Interviewer: An arginine on one of the target's helices meets both antibody chains in the starting model. The target is the MTTase N-terminal domain of RimO, the ribosomal protein uS12 methylthiotransferase of Thermus thermophilus.

Its sequence is: AKIGFVSLGCPKALVDSEQILSRLKALGYETSPSYEEAELVIVNTCGFINEAVEESLEVIGEALKENGKVVVTGCLGARPEKIRERHPQVLAITGPGEVERVLEAVQVVLP

The starting Fv is: VH: QVQLVQSGAEVKKPGASVKVSCKASGYTFTDALIHWVRQAPGQGLEWMGYIYPANGATKYNEKFKGKATMTSDTSASTAYMELSSLRSDDTAVYYCARIRLTDWVMDYWGQGTTVTVSS VL: DIVMTQSPSTLSASVGDRVTITCKASQSINFYLAWYQQKPGKAPKLLISDASTLQSGVPSRFSGSGSGTEFTLTISSLQPDDFATYFCQQTYTLSGTFGQGTKLEIK

Designer: All structures and binding changes here are computed, not measured. Antibody residues carry VH or VL and are numbered sequentially along each chain; the others are the target's.

Interviewer: The first step puts alanine in place of VL Phe31 and phenylalanine in place of VL Asp50. Is that favourable?

Designer: Yes, it is predicted to be favourable, and becomes the baseline. VL Phe50 takes over packing against Pro80 from VL Phe31, giving up a salt bridge to Arg84. VH Lys59 also loses its bridge to Glu104, so neither charge pair seems essential.

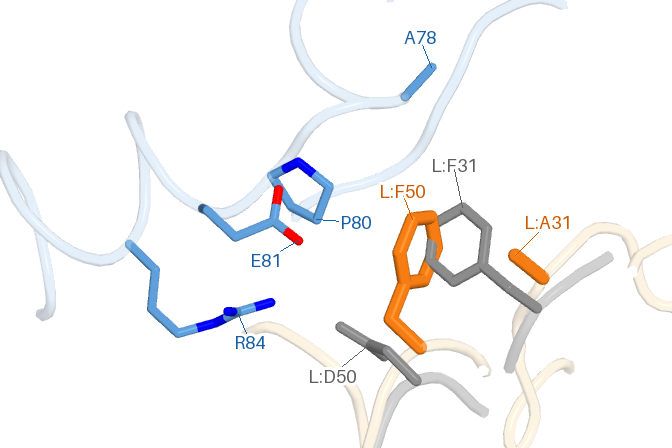
VL Ala31 and Phe50 near target Pro80 and Arg84, with old side chains gray, new ones orange and target residues blue. Dashes in these pictures mark polar contacts in a single prediction; the discussion ignores those that don't recur across predictions.

Interviewer: What is the impact of asparagine, leucine and aspartate in place of VH Lys59, Thr102 and Trp104, with tyrosine in place of VL Asn30?

Designer: Predicted binding strength decreases. VH Asp104 pairs with Arg101, but the tryptophan's broad packing goes. VH Leu102 shifts toward Ala105, and hydrogen bonds to Arg84 and Glu98 disappear, probably outweighing the new salt bridge.

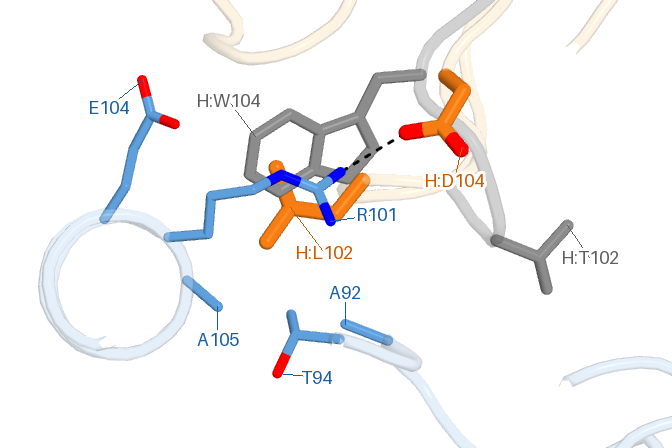
VH Leu102 and Asp104 near target Arg101 and Ala105, with the old binder overlaid on the new pose.

Interviewer: With asparagine and arginine in place of VH Ala57 and Trp104, and aspartate back in place of VL Phe50, does it bind less or more avidly?

Designer: More avidly, the model predicts, making this the baseline. VH Asn57 hydrogen-bonds to the backbone of Gln107 and Val108. VH Arg104 forms a salt bridge with Glu104 and bonds to Arg101's backbone despite their like charges. VH Leu101 also gains a backbone pairing with Ile93. No substitution earns sole credit.

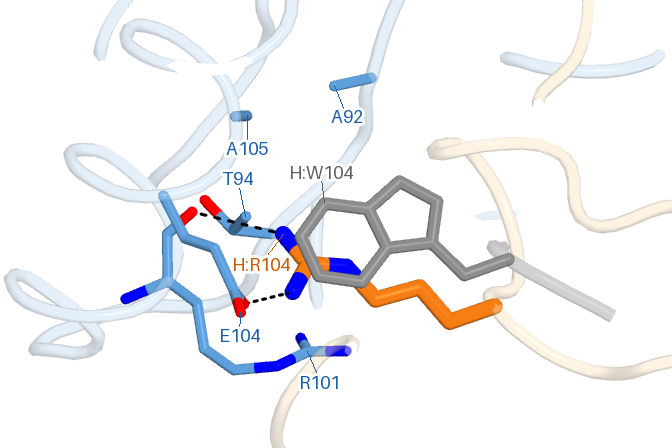
VH Arg104 near target Arg101 and Glu104.

Interviewer: Suppose valine, threonine and tryptophan go in place of VH Arg100, Asp103 and Arg104, and phenylalanine in place of VL Ala31. Which way does binding move?

Designer: It is expected to stay flat, so the baseline stands. VH Trp104 trades the salt bridge for packing and a bond to Ile93's backbone, while VH Thr103 rests against Arg84. The other two make no lasting contact.

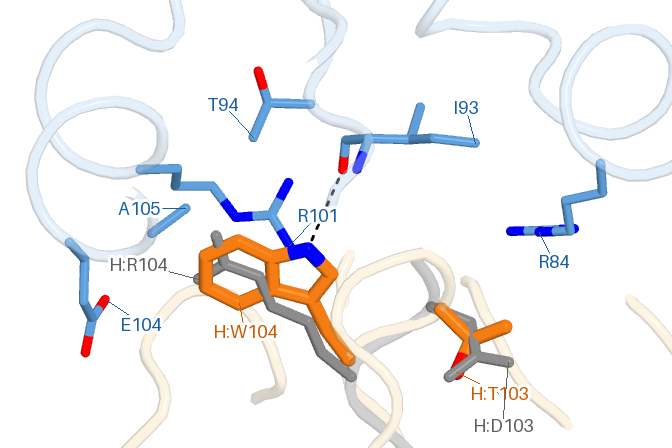
VH Thr103 and Trp104 near target Arg84, Ile93 and Glu104.

Interviewer: Do histidine and leucine in place of VH Tyr50 and Asn55, with lysine in place of VL Leu94, reduce binding?

Designer: Yes, predicted binding drops sharply. The old residues hold Val108, Val109 and Glu104 through packing and hydrogen bonds. The variant cannot be placed reliably, so its contacts offer no explanation.

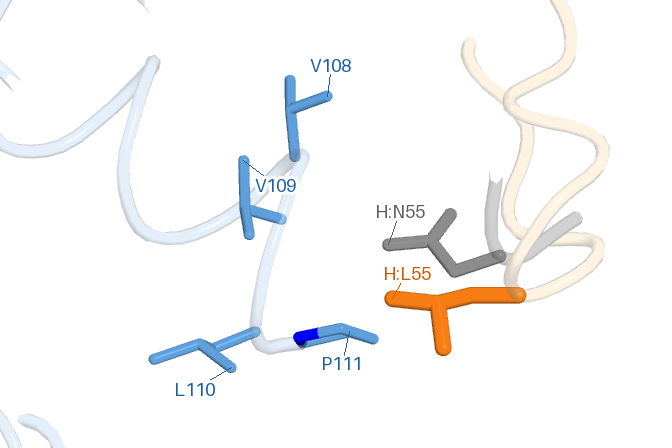
VH Leu55 with target Val108, Val109 and Pro111.

Interviewer: Take tyrosine, serine and tyrosine in place of VH Asp31, Thr102 and Arg104, with tryptophan in place of VL Thr93. Improvement or liability?

Designer: A large predicted liability. VL Trp93 adds packing and VH Tyr31 grazes Gln89, but VH Tyr104 offers Glu104 only a hydrogen bond. VH Ser102, lacking threonine's methyl, loses Val90 and Ala92. VH Arg100 also approaches Arg84, possibly repelling it.

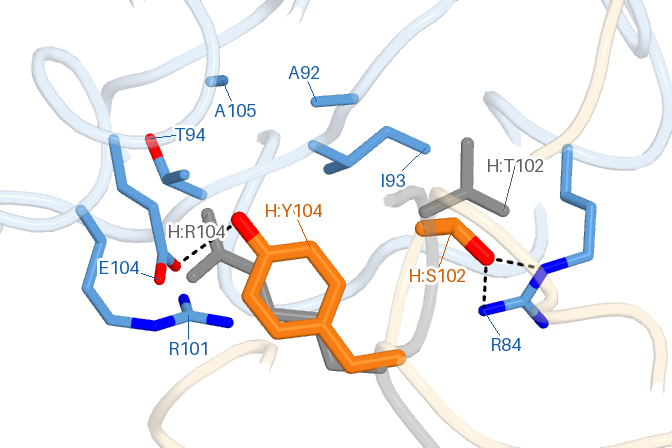
VH Ser102 and Tyr104 near target Arg84, Ile93 and Glu104.

Interviewer: Are isoleucine and tryptophan in place of VH Thr102 and Arg104, with serine in place of VL Thr93, favourable?

Designer: No, unfavourable in the prediction. VH Ile102 pairs with Leu91's backbone, while VH Leu101 loses its Ile93 bond and its hold on Ala92 and Val108. That shift apparently costs more than regained polar contacts with Arg84 and Glu98 repay. VL Ser93 only skims the target.

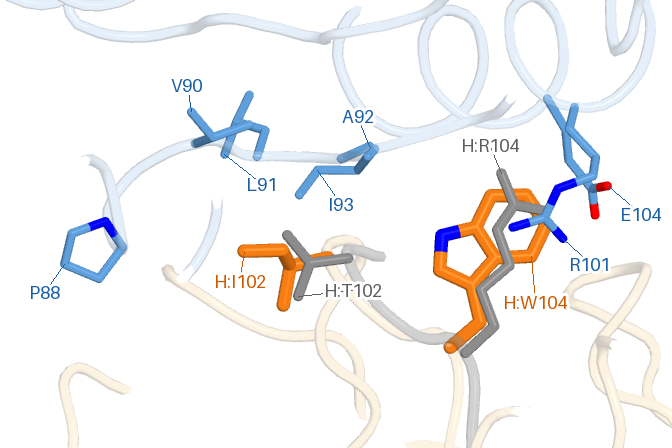
VH Ile102 and Trp104 near target Leu91, Ile93 and Arg101.

Interviewer: What do leucine, valine and histidine in place of VH Asn55, Thr102 and Arg104 do?

Designer: Computed binding strength decreases greatly. VH Leu55 lacks the amide that bonds to the backbone of Val108 and Val109. VH Val102 pairs with Leu91, as isoleucine does, and VH His104 keeps hydrogen bonds but no salt bridge. Any of these could contribute.

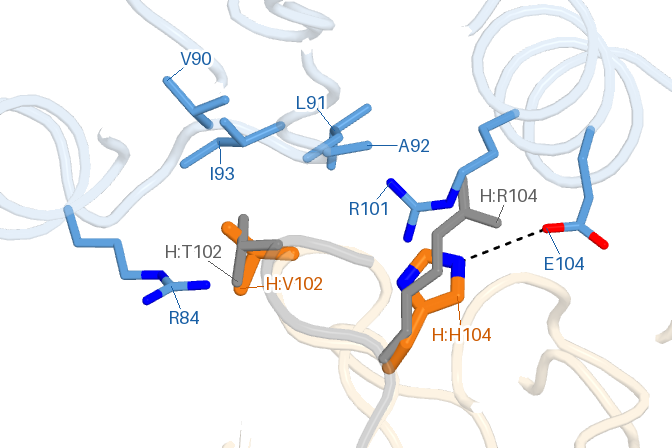
VH Val102 and His104 near target Leu91, Arg101 and Glu104.

Interviewer: With tryptophan and serine in place of VH Asn55 and Arg104, and tryptophan in place of VL Tyr92, is binding less or more avid?

Designer: Far less avid, as modelled. VH Trp55 keeps the bond to Val109 but not Val108, and the short VH Ser104 misses Glu104. VL Trp92 adds packing on Glu98, yet neighbouring VL Thr91 loses its Arg101 bond. The backbone pairing with Ile93 goes too.

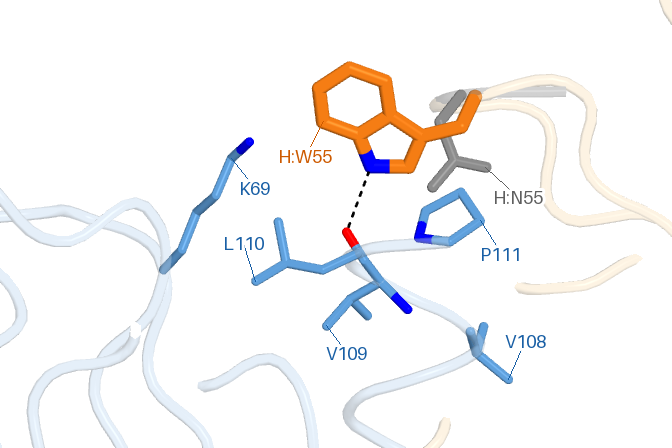
VH Trp55 near target Val109 and Pro111.

Interviewer: Which way does binding move with aspartate, threonine and tryptophan in place of VH Gly56, Asp103 and Arg104, and serine in place of VL Thr93?

Designer: Slightly upward in the prediction, giving a new baseline. VH Thr103 leans on Arg84, while VH Trp104 bonds to Ile93's backbone and covers Thr94, Arg101 and Glu104. That pair also appears in the earlier flat step. VH Asp56 has no stable contact and VL Ser93 only brushes Glu104, so contacts don't explain the difference.

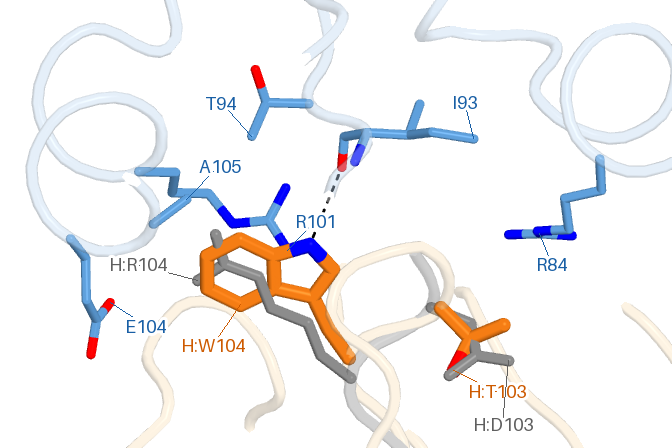
VH Thr103 and Trp104 near target Arg84, Thr94 and Arg101.

Interviewer: Do isoleucine and leucine in place of VH Tyr50 and Tyr52, with lysines in place of VL Ser93 and Leu94, reduce binding?

Designer: Yes, the predicted loss is large, although both lysines reach Glu104 and VL Lys94 forms a salt bridge. VH Leu52 loses Val108, and VH Asn55 loses its bond there. The aromatic rings may be needed to seat this end of the helix.

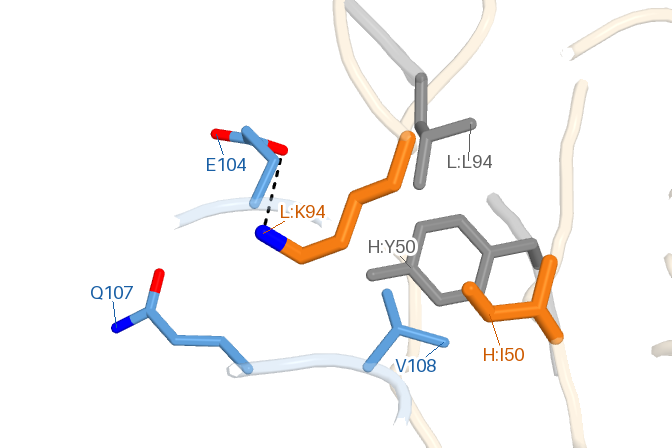
VH Ile50 and VL Lys94 near target Glu104 and Val108.

Interviewer: Are methionine in place of VH Leu33 and tryptophan in place of VL Leu94 an improvement or a liability?

Designer: A liability, by the model's estimate. Both gain packing against Val108, but VH Leu101 loses Ala105. Extra bulk may nudge the helix away from that leucine.

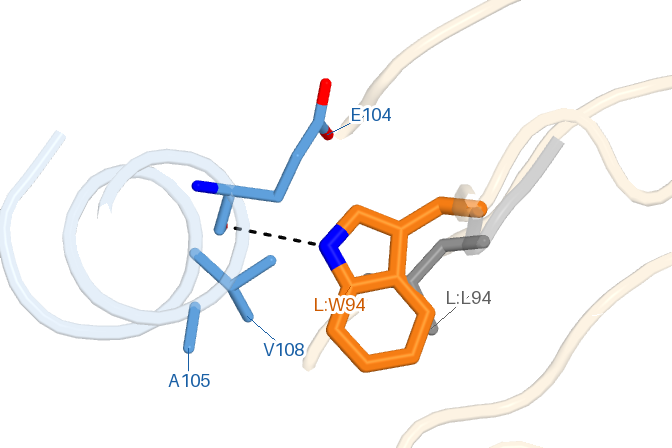
VL Trp94 near target Glu104, Ala105 and Val108.

Interviewer: Are phenylalanine and leucine in place of VH Asn55 and Asn57, with leucine in place of VL Tyr32, favourable?

Designer: They are predicted to be neutral, and aren't kept. Hydrogen bonds from all three positions vanish, leaving VH Phe55 against Val109 and Pro111, VH Leu57 against Val108 and VL Leu32 against Arg101. Nonpolar packing may compensate, so the asparagines seem replaceable in this combination.

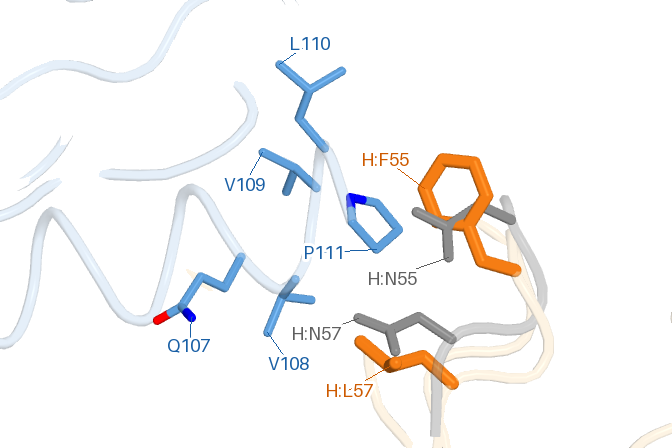
VH Phe55 and Leu57 near target Val108, Val109 and Pro111.

Interviewer: What is the impact of methionine in place of VH Ile99 and phenylalanine in place of VL Ala31?

Designer: Predicted binding strength is essentially unaffected, and the baseline stays. Neither position steadily touches the target before or after, though VH Arg100 gains a bond to Pro88's backbone.

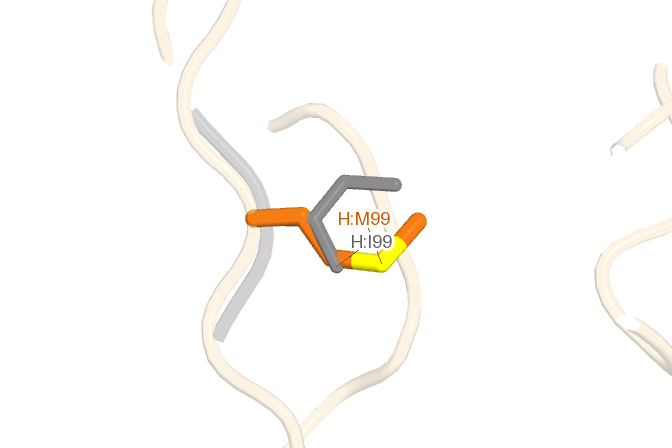
VH Met99, with no target residue close enough to draw.

Interviewer: With tryptophan in place of VH Leu101 and lysine in place of VL Leu94, does it bind less or more avidly?

Designer: Much less avidly, the model predicts. VH Leu101 nestles among Ala92, Ala105 and Val108 and pairs with Ile93's backbone. Tryptophan, probably too large, gives all that up for Leu91. VL Lys94 keeps the backbone bond to Glu104, but may share the blame.

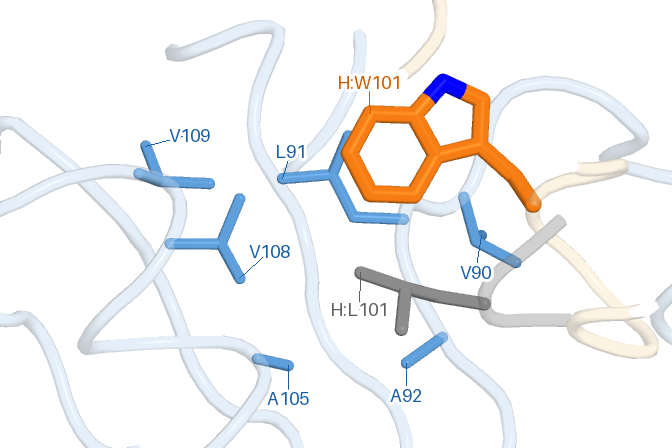
VH Trp101 near target Leu91, Ala92 and Ala105.

Interviewer: Which design comes out best overall?

Designer: The one with VH Asp56, Asn57 and Thr103, plus VL Ala31 and Ser93. Its predicted binding is far better than the start's, and its interface is confidently modelled.

Its sequence is: VH: QVQLVQSGAEVKKPGASVKVSCKASGYTFTDALIHWVRQAPGQGLEWMGYIYPANDNTKYNEKFKGKATMTSDTSASTAYMELSSLRSDDTAVYYCARIRLTTWVMDYWGQGTTVTVSS VL: DIVMTQSPSTLSASVGDRVTITCKASQSINAYLAWYQQKPGKAPKLLISDASTLQSGVPSRFSGSGSGTEFTLTISSLQPDDFATYFCQQTYSLSGTFGQGTKLEIK

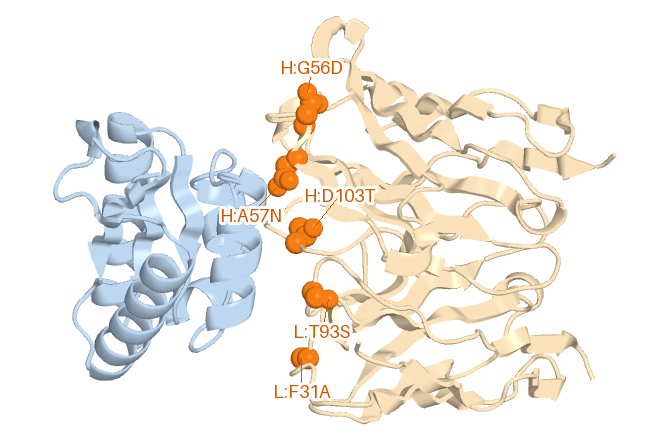
The final complex, with the target pale blue, the binder pale orange and side chains that differ from the start as orange spheres.

Interviewer: What does this target want from a binder?

Designer: The predictions favour VH Leu101 and Thr102 against the Ala92–Ile93 strand, with tryptophan or arginine at VH 104 spanning Arg101 and Glu104. Around Val108 they favour aromatic VH Tyr50 and Tyr52 and the backbone-bonding amides of VH Asn55 and Asn57, although one nonpolar combination does about as well as those amides. VL Tyr32, Thr91 and Tyr92 hydrogen-bond to Arg101, and nonpolar VL Leu94 lies against Glu104.

They argue against enlarging VH Leu101, replacing VH Thr102 or the two VH tyrosines, or putting lysine or tryptophan at VL 94. Each warning comes from combined substitutions, so the blame on any single one remains an inference.